The binder covers a stretch of strands, loops and a little helix on an SRPBCC family protein from Amycolatopsis. Hydrophobic side chains form patches across this surface, several arginines flank them, and a tryptophan lies to one side.

Target sequence: MAPRTFSFEINRASTAPPAALFRLETDGGRWSDWAKPLRSGWERWADPVGGVGAIRRVGLFPVIMHEETLEYEQDRRHVYTFARRAPVNDYRGEVIFTPNAAGGTDLRWRGSFTERIPGTGPLMREFLRGALLVISAQLVRAAERSTRD

The starting design is a helical minibinder of 73 residues: VELSRKEALAELAEFFEDQADESRDDLEDMLMLEGSETPEAQEKVWQLPKAKEHLAKRRERQAARRERRARRR

In silico complex, binder last:
Amino acid sequence: MAPRTFSFEINRASTAPPAALFRLETDGGRWSDWAKPLRSGWERWADPVGGVGAIRRVGLFPVIMHEETLEYEQDRRHVYTFARRAPVNDYRGEVIFTPNAAGGTDLRWRGSFTERIPGTGPLMREFLRGALLVISAQLVRAAERSTRD
Amino acid sequence: VELSRKEALAELAEFFEDQADESRDDLEDMLMLEGSETPEAQEKVWQLPKAKEHLAKRRERQAARRERRARRR
């Protein structure tokens, strides 16, 4: 029996430019600055910061995730996976930062994974989607604050 | 591979036990490194006596976790 694959997508519009959103999203060690009450840090550093091979630790006890950057396209696209044992297999997160006509950004945050424990896929999809709905809203607010300053 | 309800519940329980223990280790590491903004600053933290004690305790917890998982087989 083949394991089932699940996916989700979150779309946000922001007045912040792509560079402002991209910097905050990829600087994963500093997510705790804007994504309260999350904790964050670097398990593995990369150059550029948050670039390919970087592993960010983000989360809140008892769920702290280790996310490794797989693809890094400056100000446009970030792809990451879970670097450690997780309740899902083959997680792939993709964040796309598209300039819009108003001088801001259309943010698209996609996730996909294969269920690890049969029957838990829908629950895990809703958990991950719900967390990223909150985090993406915090990201947009933080990026917009930074461009006002 | 299809799992019985009992097998699925057992796997969930073991996963959450391991997840909570790993997250506790991660939280303690992150608190130890709080305020370190570069790889070099973090390396200096790990050389402090209190960090060495912390890492030793973490290794002991991780070894105990591995041993418990092995015995469950």
């Amino acid at each position: 029996m083949a394991p089932r694959t699940f996916s989700f997508e979150i779309n946000r519009a922001s007045t912040a430019p792509p560079a402002a959103l991209f910097r905050l999203e990829t600087d994963g060690g500093r997510w705790s600055d804007w994504a309260k009450p999350l904790r964050s840090g670097w398990e593995r550093w990369a150059d550029p910061v948050g670039g390919v091979g970087a592993i960010r630790r983000v989360g809140l006890f008892p769920v702290i995730m280790h996310e490794e950057t797989l693809e890094y396209e400056q100000d446009r696209r970030h792809v990451y996976t879970f670097a450690r044992r997780a309740p899902v297999n083959d997680y792939r997160g993709e964040v796309i930062f598209t300039p819009n006509a108003a001088g801001g950004t259309d943010l698209r945050w996609r996730g996909s994974f294969t269920e690890r424990i049969p029957g838990t896929g829908p629950l895990m999809r809703e958990f991950l989607r719900g967390a990223l709905l909150v985090i993406s809203a915090q990201l947009v607010r933080a990026a917009e604050r930074s461009t006002r300053d | 591979v299809e799992l019985s309800r009992k097998e699925a519940l057992a796997e969930l329980a073991e996963f959450f036990e391991d997840q909570a223990d790993e997250s506790r280790d991660d939280l303690e590491d992150m608190l130890m490194l709080e305020g370190s903004e570069t790889p070099e600053a973090q390396e200096k933290v790990w050389q402090l006596p209190k960090a060495k004690e912390h890492l030793a305790k973490r290794r002991e917890r991780q070894a105990a976790r591995r041993e418990r998982r092995a015995r469950r087989r």

Nothing here rests on measurement, as all structures and outcomes are predicted.

At the start, the binder's first helix makes most of the contacts. Its Leu12 rests on target Ile117, its Phe15 on the target loop from Arg85 to Pro87, and its Ser23 on target Phe61, Pro62 and Ile64. Farther along, binder Asp26, Asp29 and Met30 gather around target Arg57, while the second helix meets target Trp45. Substitutions always refer to the binder, and each design is made from the best design so far.

In simulations of the complex, the E2K/G35D design binds about as favorably as the starting design. Both positions lie in loops. Binder Glu2 only grazes target Met1, and Lys2 has no lasting partner, nor does either residue at position 35. The salt bridge from binder Glu37 to target Arg30 disappears at no evident cost. Neither substitution is kept.

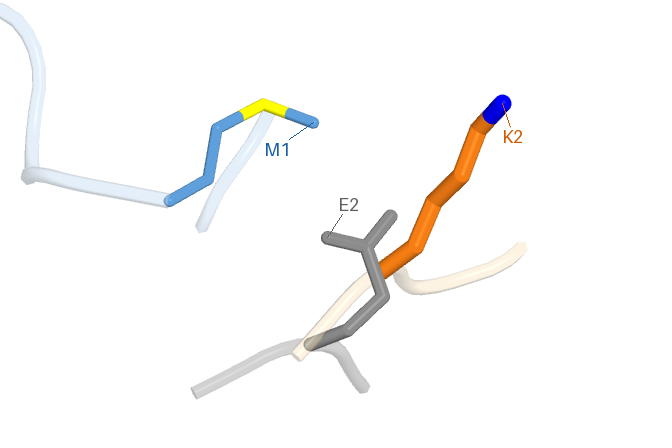
E2K near target Met1, with the old side chain in gray, the new one in orange and the target in blue. These views use one predicted model apiece and draw its polar contacts as dashes; only those that persist from model to model count as bonds in the text.

In terms of predicted binding, A8M/F15V/L27E/E37W is neither a gain nor a loss. In the binder's first helix, Met8 settles against target Ile117, Val15 retains the loop contacts of the phenylalanine and adds target Arg116, and Glu27 turns a packing contact with target Arg39 into a salt bridge. Binder Trp37 makes the opposite exchange at target Arg30. Contacts with target Pro118 and Ile64 drop away elsewhere, so gains and losses may cancel. The starting design stays.

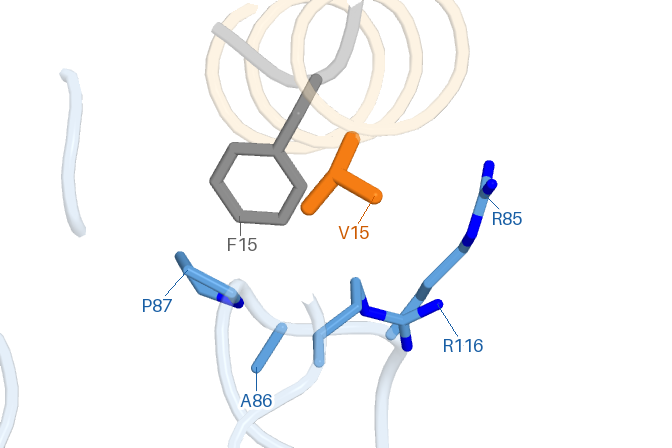
F15V with target Arg85, Ala86, Pro87 and Arg116.

For the Q19K/T38S design, the computed affinity improves. Binder Gln19, midway along the first helix, only brushes the target, whereas Lys19 hydrogen-bonds to the backbone of target Ile64 and Arg85. Lysine carries its donor group on a long, flexible arm well suited to reaching backbone carbonyls. Binder Phe16 also comes to rest on target Pro87. Loop position 38 hardly meets target Trp45 before or after, making the lysine the likelier cause, though this pair cannot establish that. Both substitutions carry forward.

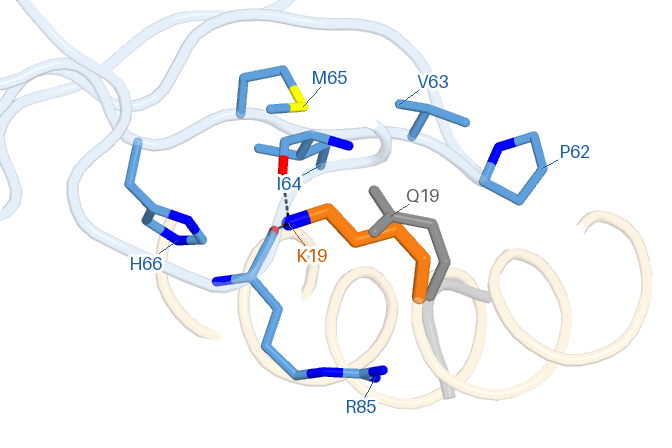
Q19K with target Pro62 through His66 and Arg85.

For A8W/F15L/L27W/M30E, we'd expect binding to be much weaker than that of the best design so far. No reliable bound arrangement emerges, so only the old contacts offer clues. Binder Phe15 loses the ring that lay on the target's Arg85 loop, Met30 gives way to a charge beside target Ile64, and two bulky tryptophans enter the same helix. Any of these could be responsible, and all are dropped.

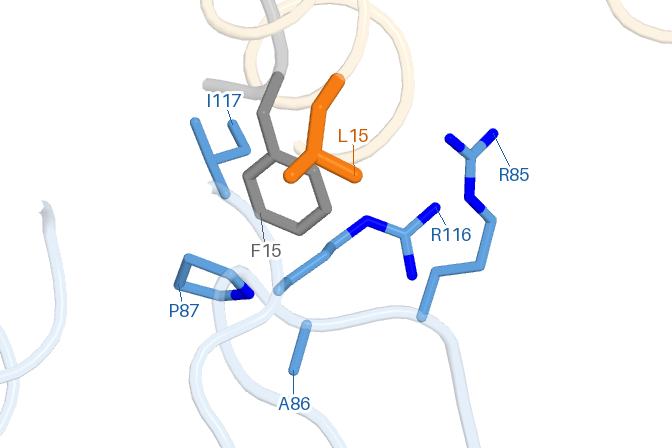
F15L with target Arg85, Ala86, Pro87, Arg116 and Ile117.

L12F: a worse binder, by prediction. Binder Leu12 fits against target Ile117 and Met124, and phenylalanine reaches both, plus target Thr120. Elsewhere, however, binder Phe16, Leu27 and Arg69 lose their respective contacts with target Pro87, Phe61 and Arg85. The larger, stiffer ring may shift how the whole helix sits. Leucine is retained.

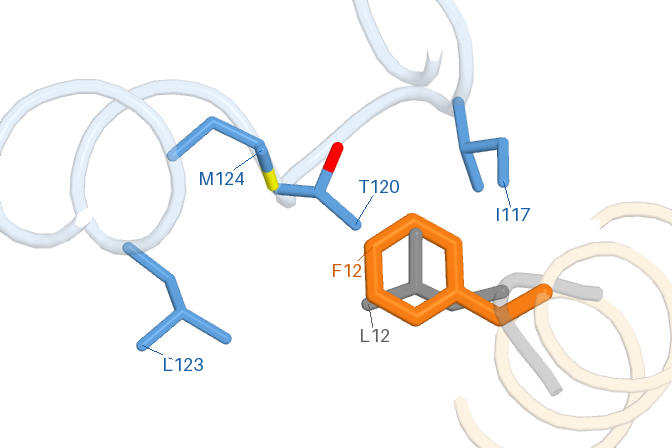
L12F with target Ile117, Thr120, Leu123 and Met124.

Simulated with the target, K19H/Q42L binds far less favorably than the best design so far, and its placement is uncertain. Histidine is probably too short to reproduce the bonds from binder Lys19 to the target backbone. In the second helix, leucine cannot supply the side-chain hydrogen bond that binder Gln42 makes to target Trp45. The two effects cannot be separated, and the pair is discarded.

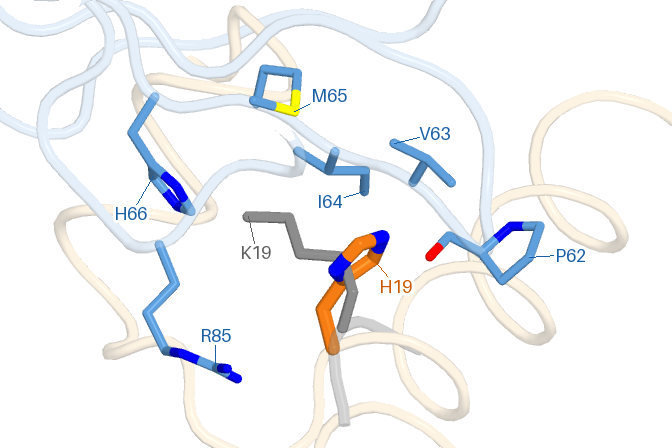
K19H, laid onto the earlier design's pose, with target Pro62 through His66 and Arg85.

As far as modelled binding goes, E37N is neither an advance nor a setback. Binder Glu37 forms a salt bridge with target Arg30, while the neutral asparagine merely skims target Trp45. Binder Lys19 picks up a contact with target Met65. An ion pair made from a loop, and probably exposed to water, seems to be worth little here. Glutamate stays.

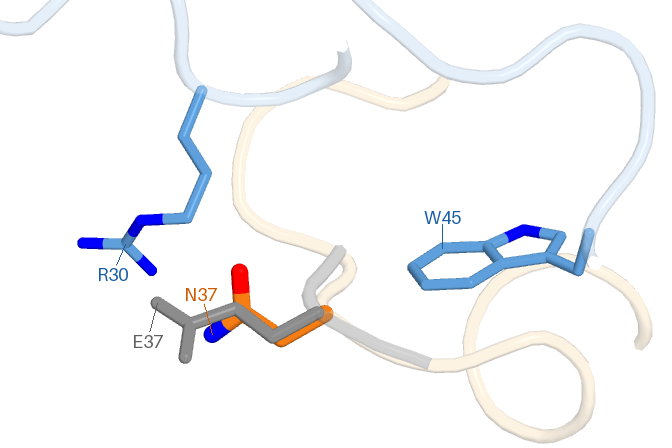
E37N with target Arg30 and Trp45.

For S23L/M30D, the predicted affinity declines sharply, with no dependable model of the complex. Binder Ser23 sits close enough to hydrogen-bond to the backbone of target Pro62 and Ile64, where leucine would need more room and offers no hydroxyl. Aspartate at position 30 gives up the long nonpolar chain that lies across target Arg39, Ser40, Arg57 and Ile64. Either could spoil the fit, and neither is kept.

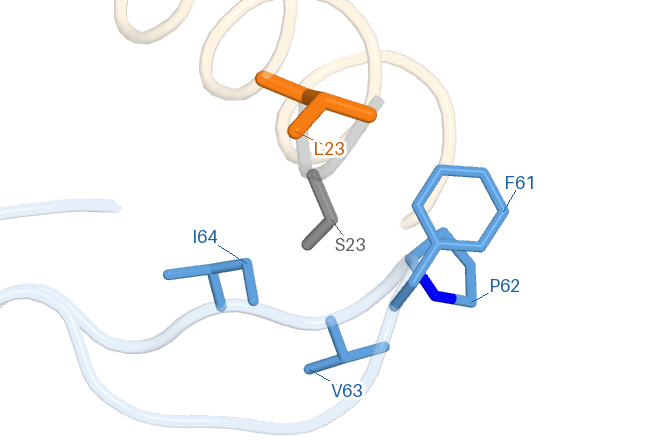
S23L with target Phe61, Pro62, Val63 and Ile64.

For S23G/D29E, we'd expect binding on par with the best design so far. Binder Gly23 loses the serine's hydrogen bonds and most of its packing. Binder Glu29 preserves the aspartate's salt bridge to target Arg57 and also lies against that side chain. Among other shifts, binder Glu22 pairs with target Arg85, while binder Asp26 loses packing on target Arg57 and His66. Opposing effects may be balancing out, and the design is not adopted.

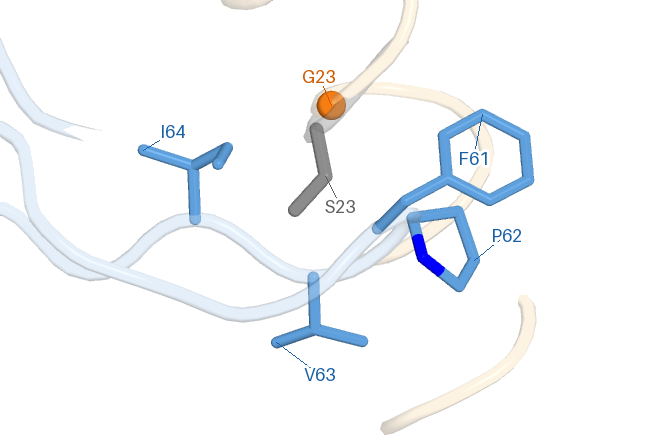
S23G with target Phe61 through Ile64.

D29E alone: a better binder in the predictions. Late in the first helix, glutamate's extra methylene appears to let it both pair with target Arg57 and pack along it. Binder Ala20 and Ser23 gain contacts with target Pro62 and Val63, although binder Lys19 and Ser23 give up some backbone hydrogen bonding. Comparison with the previous design suggests that glycine at position 23 had cancelled the benefit. D29E joins Q19K/T38S.

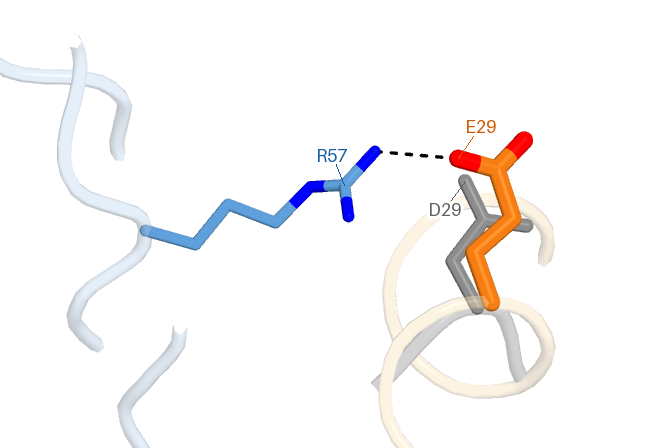
D29E with target Arg57.

In simulations, F16V/D26F binds far less favorably than the best design so far and finds no convincing position on the target. Binder Asp26 normally makes a salt bridge to target Arg57 and a hydrogen bond to target His66, neither of which a phenyl ring can provide. Valine also shrinks the side chain with which binder Phe16 reaches target Val63 and Pro87. Any relief from removing a negative charge near target Glu43 is apparently outweighed, and both substitutions are dropped.

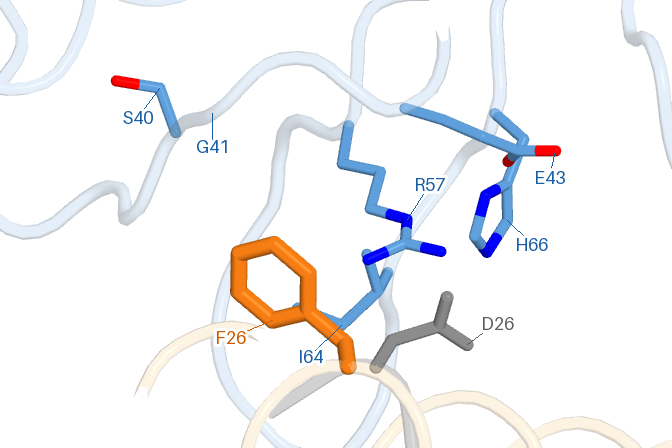
D26F with target Ser40, Gly41, Glu43, Arg57, Ile64 and His66.

In terms of computed binding, F16Q/E29D is a step backward. Binder Gln16 hydrogen-bonds to the backbone of target Pro62 in place of the aromatic packing on target Val63 and Pro87. Binder Asp29 still engages target Arg57, but it undoes a substitution that helped on its own, so the decline cannot be assigned to position 16 alone. The binder keeps Phe16 and Glu29.

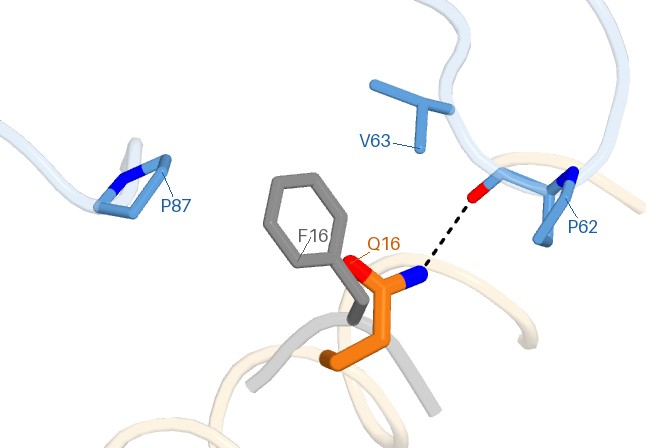
F16Q with target Pro62, Val63 and Pro87.

For K19Q, the modelled affinity declines. Glutamine touches target Val63 but lacks the lysine's hydrogen bond to the backbone of target Arg85, and binder Phe16 slips off target Pro87. Because binder Ser38 is still present, this reversal isolates position 19 and supports a contribution from the lysine itself, which stays.

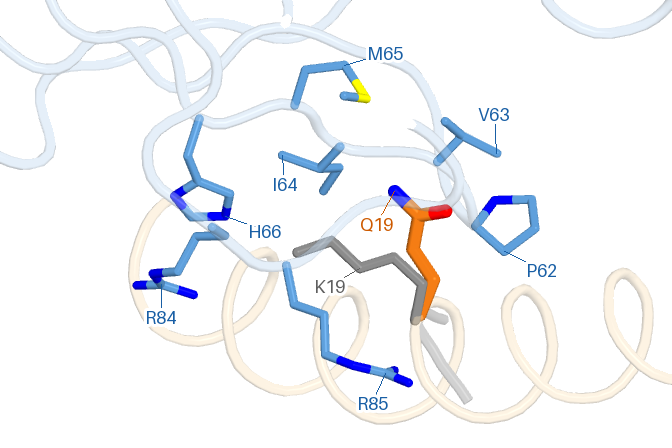
K19Q with target Pro62 through His66, Arg84 and Arg85.

For A8D/M30L/S38D/Q42S, we'd expect weaker binding than the best design so far offers. The binder's branched Leu30 holds on to target Ser40 and Arg57 and adds Gly41, but misses target Arg39 and Ile64, which methionine reaches. Binder Ser42 preserves a hydrogen bond to target Trp45, and both new aspartates make only glancing contact. Lost packing at position 30 is a plausible cause, though it is not isolated. None of these carries forward.

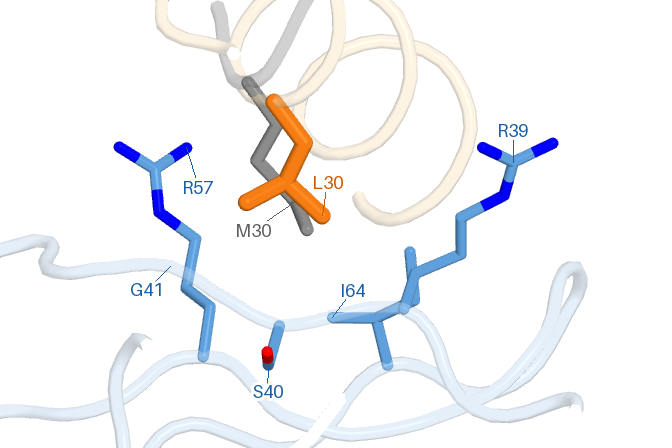
M30L with target Arg39, Ser40, Gly41, Arg57 and Ile64.

E22N/D26Y/E29K/M30L: a far worse predicted binder, with no trustworthy bound structure. These substitutions remove the acid paired with target Arg85 and both acids paired with target Arg57, and put a positive lysine near the latter. The first helix probably no longer complements the charge of this surface, and the tyrosine's bulk or the loss of methionine may add to the damage. The design is set aside.

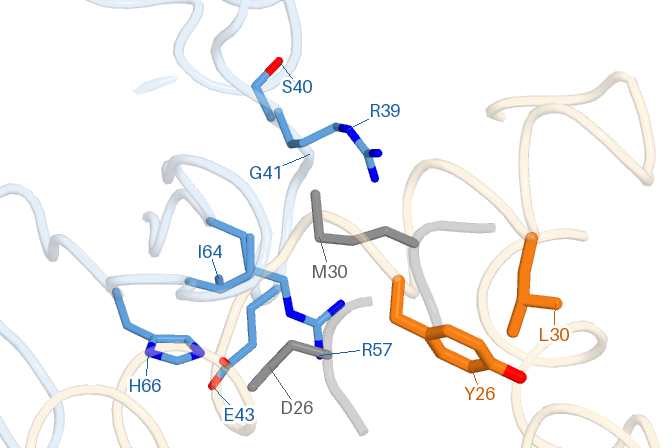
D26Y and M30L, laid onto the earlier design's pose, with target residues including Arg39, Glu43, Arg57, Ile64 and His66.

In the simulated complex, E22W binds much less favorably than the best design so far. Binder Glu22, in the first helix, forms a salt bridge with target Arg85, and with tryptophan there the binder cannot be placed reliably. This single substitution accounts for the drop, but whether through lost charge or added bulk remains open. Glutamate is retained.

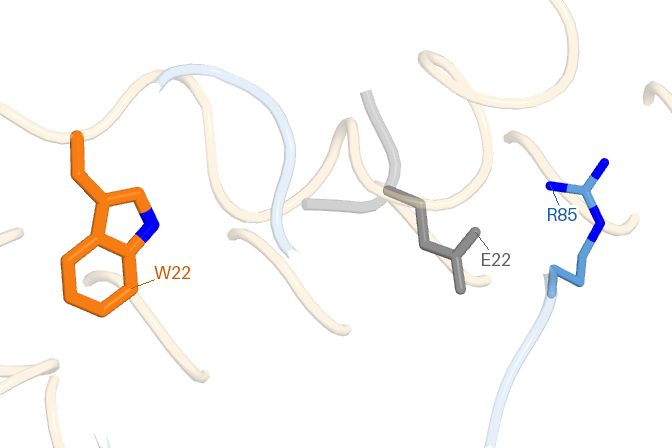
E22W, laid onto the earlier design's pose, with target Arg85.

In terms of predicted binding, V1D/P39D brings neither gain nor loss. Binder Asp1 gives up a faint contact with target Pro118. In the second helix, binder Asp39 lies against target Trp45 as proline does and adds a hydrogen bond to its backbone. Binder Glu22 gains a salt bridge to target Arg84, while binder Lys19 loses its bond to target Arg85, perhaps evening things out. Neither substitution is kept.

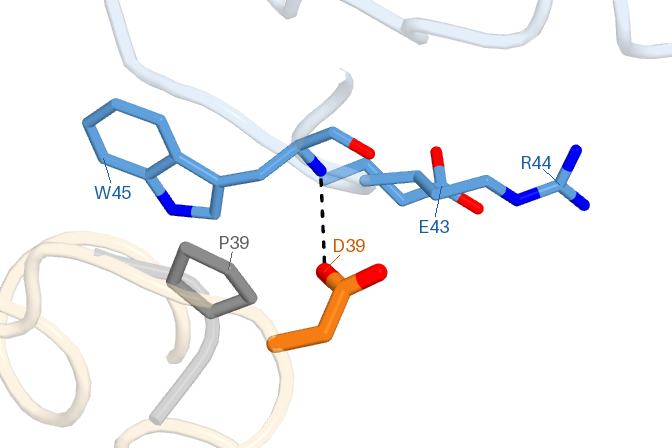
P39D, with the old binder laid onto the new pose, beside target Glu43, Arg44 and Trp45.

For A8S/E11Q/D21E/Q42M, the computed affinity improves. Binder Ser8 hydrogen-bonds to the backbone of target Pro118, which alanine only grazes. Binder Met42 trades a hydrogen bond to target Trp45 for packing against target Trp45 and Glu43, a reasonable role for a flexible side chain that pairs well with aromatic rings. Binder Gln11 rests on target Ile117 as the glutamate does, and position 21 remains out of contact. Binder Lys19 and Ser23 recover their bonds to the backbone of target Ile64 and Pro62, while binder Asp18 loses its salt bridge to target Arg85. No one substitution can take the credit, and all are kept.

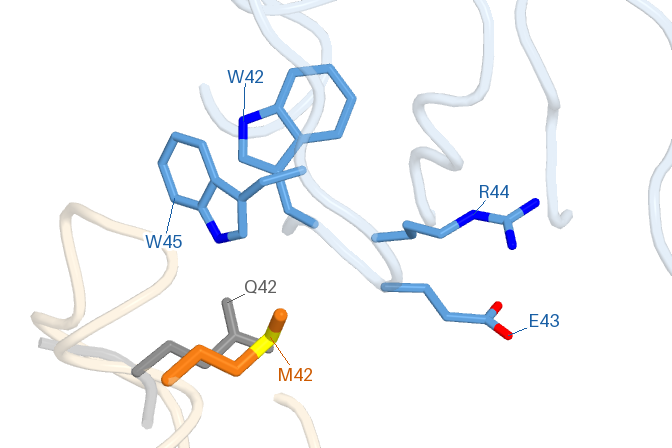
Q42M with target Trp42, Glu43, Arg44 and Trp45.

The best design overall carries A8S/E11Q/Q19K/D21E/D29E/T38S/Q42M. Its interface is modelled with confidence, and it is predicted to bind far better than the starting design.

Final sequence: VELSRKESLAQLAEFFEDKAEESRDDLEEMLMLEGSESPEAMEKVWQLPKAKEHLAKRRERQAARRERRARRR

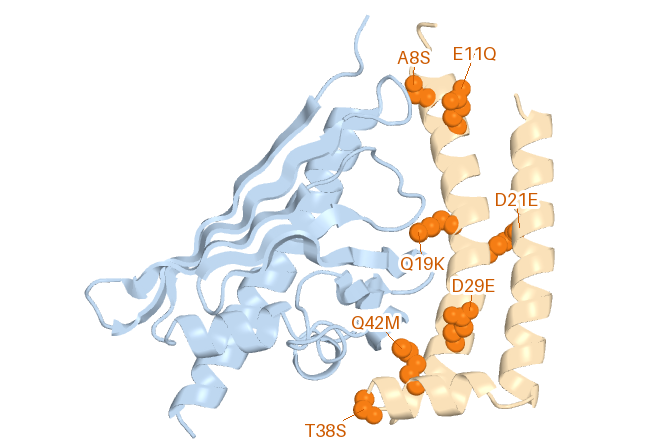
The final complex, with the target in pale blue, the binder in pale orange and side chains that differ from the start as orange spheres.

Against this target, the predictions favor a long helix that combines hydrophobic packing, hydrogen bonds to the target backbone and acids facing the arginines. They prefer leucine to phenylalanine at binder position 12, beside target Ile117 and Met124. The best design keeps binder Phe15 and Phe16 around target Pro87, though valine at 15 is tolerated in one combination. Mid-helix, they favor binder Lys19 and the small Ser23 as donors to the target backbone, with binder Glu22 facing target Arg85. Around target Arg57, they favor aspartate at 26, the longer glutamate at 29 and a flexible methionine at 30. Binder Ser8 and Met42 suit the edges of the site, although the evidence for them, as for positions 26 and 30, comes only from combined substitutions.

Binder positions 1, 2, 35, 37 and 39 appear tolerant of the substitutions tried. The predictions argue against crowding the contact face of the first helix with larger rings, stripping away the acids that meet target Arg57 and Arg85, or replacing binder Lys19 with a shorter side chain.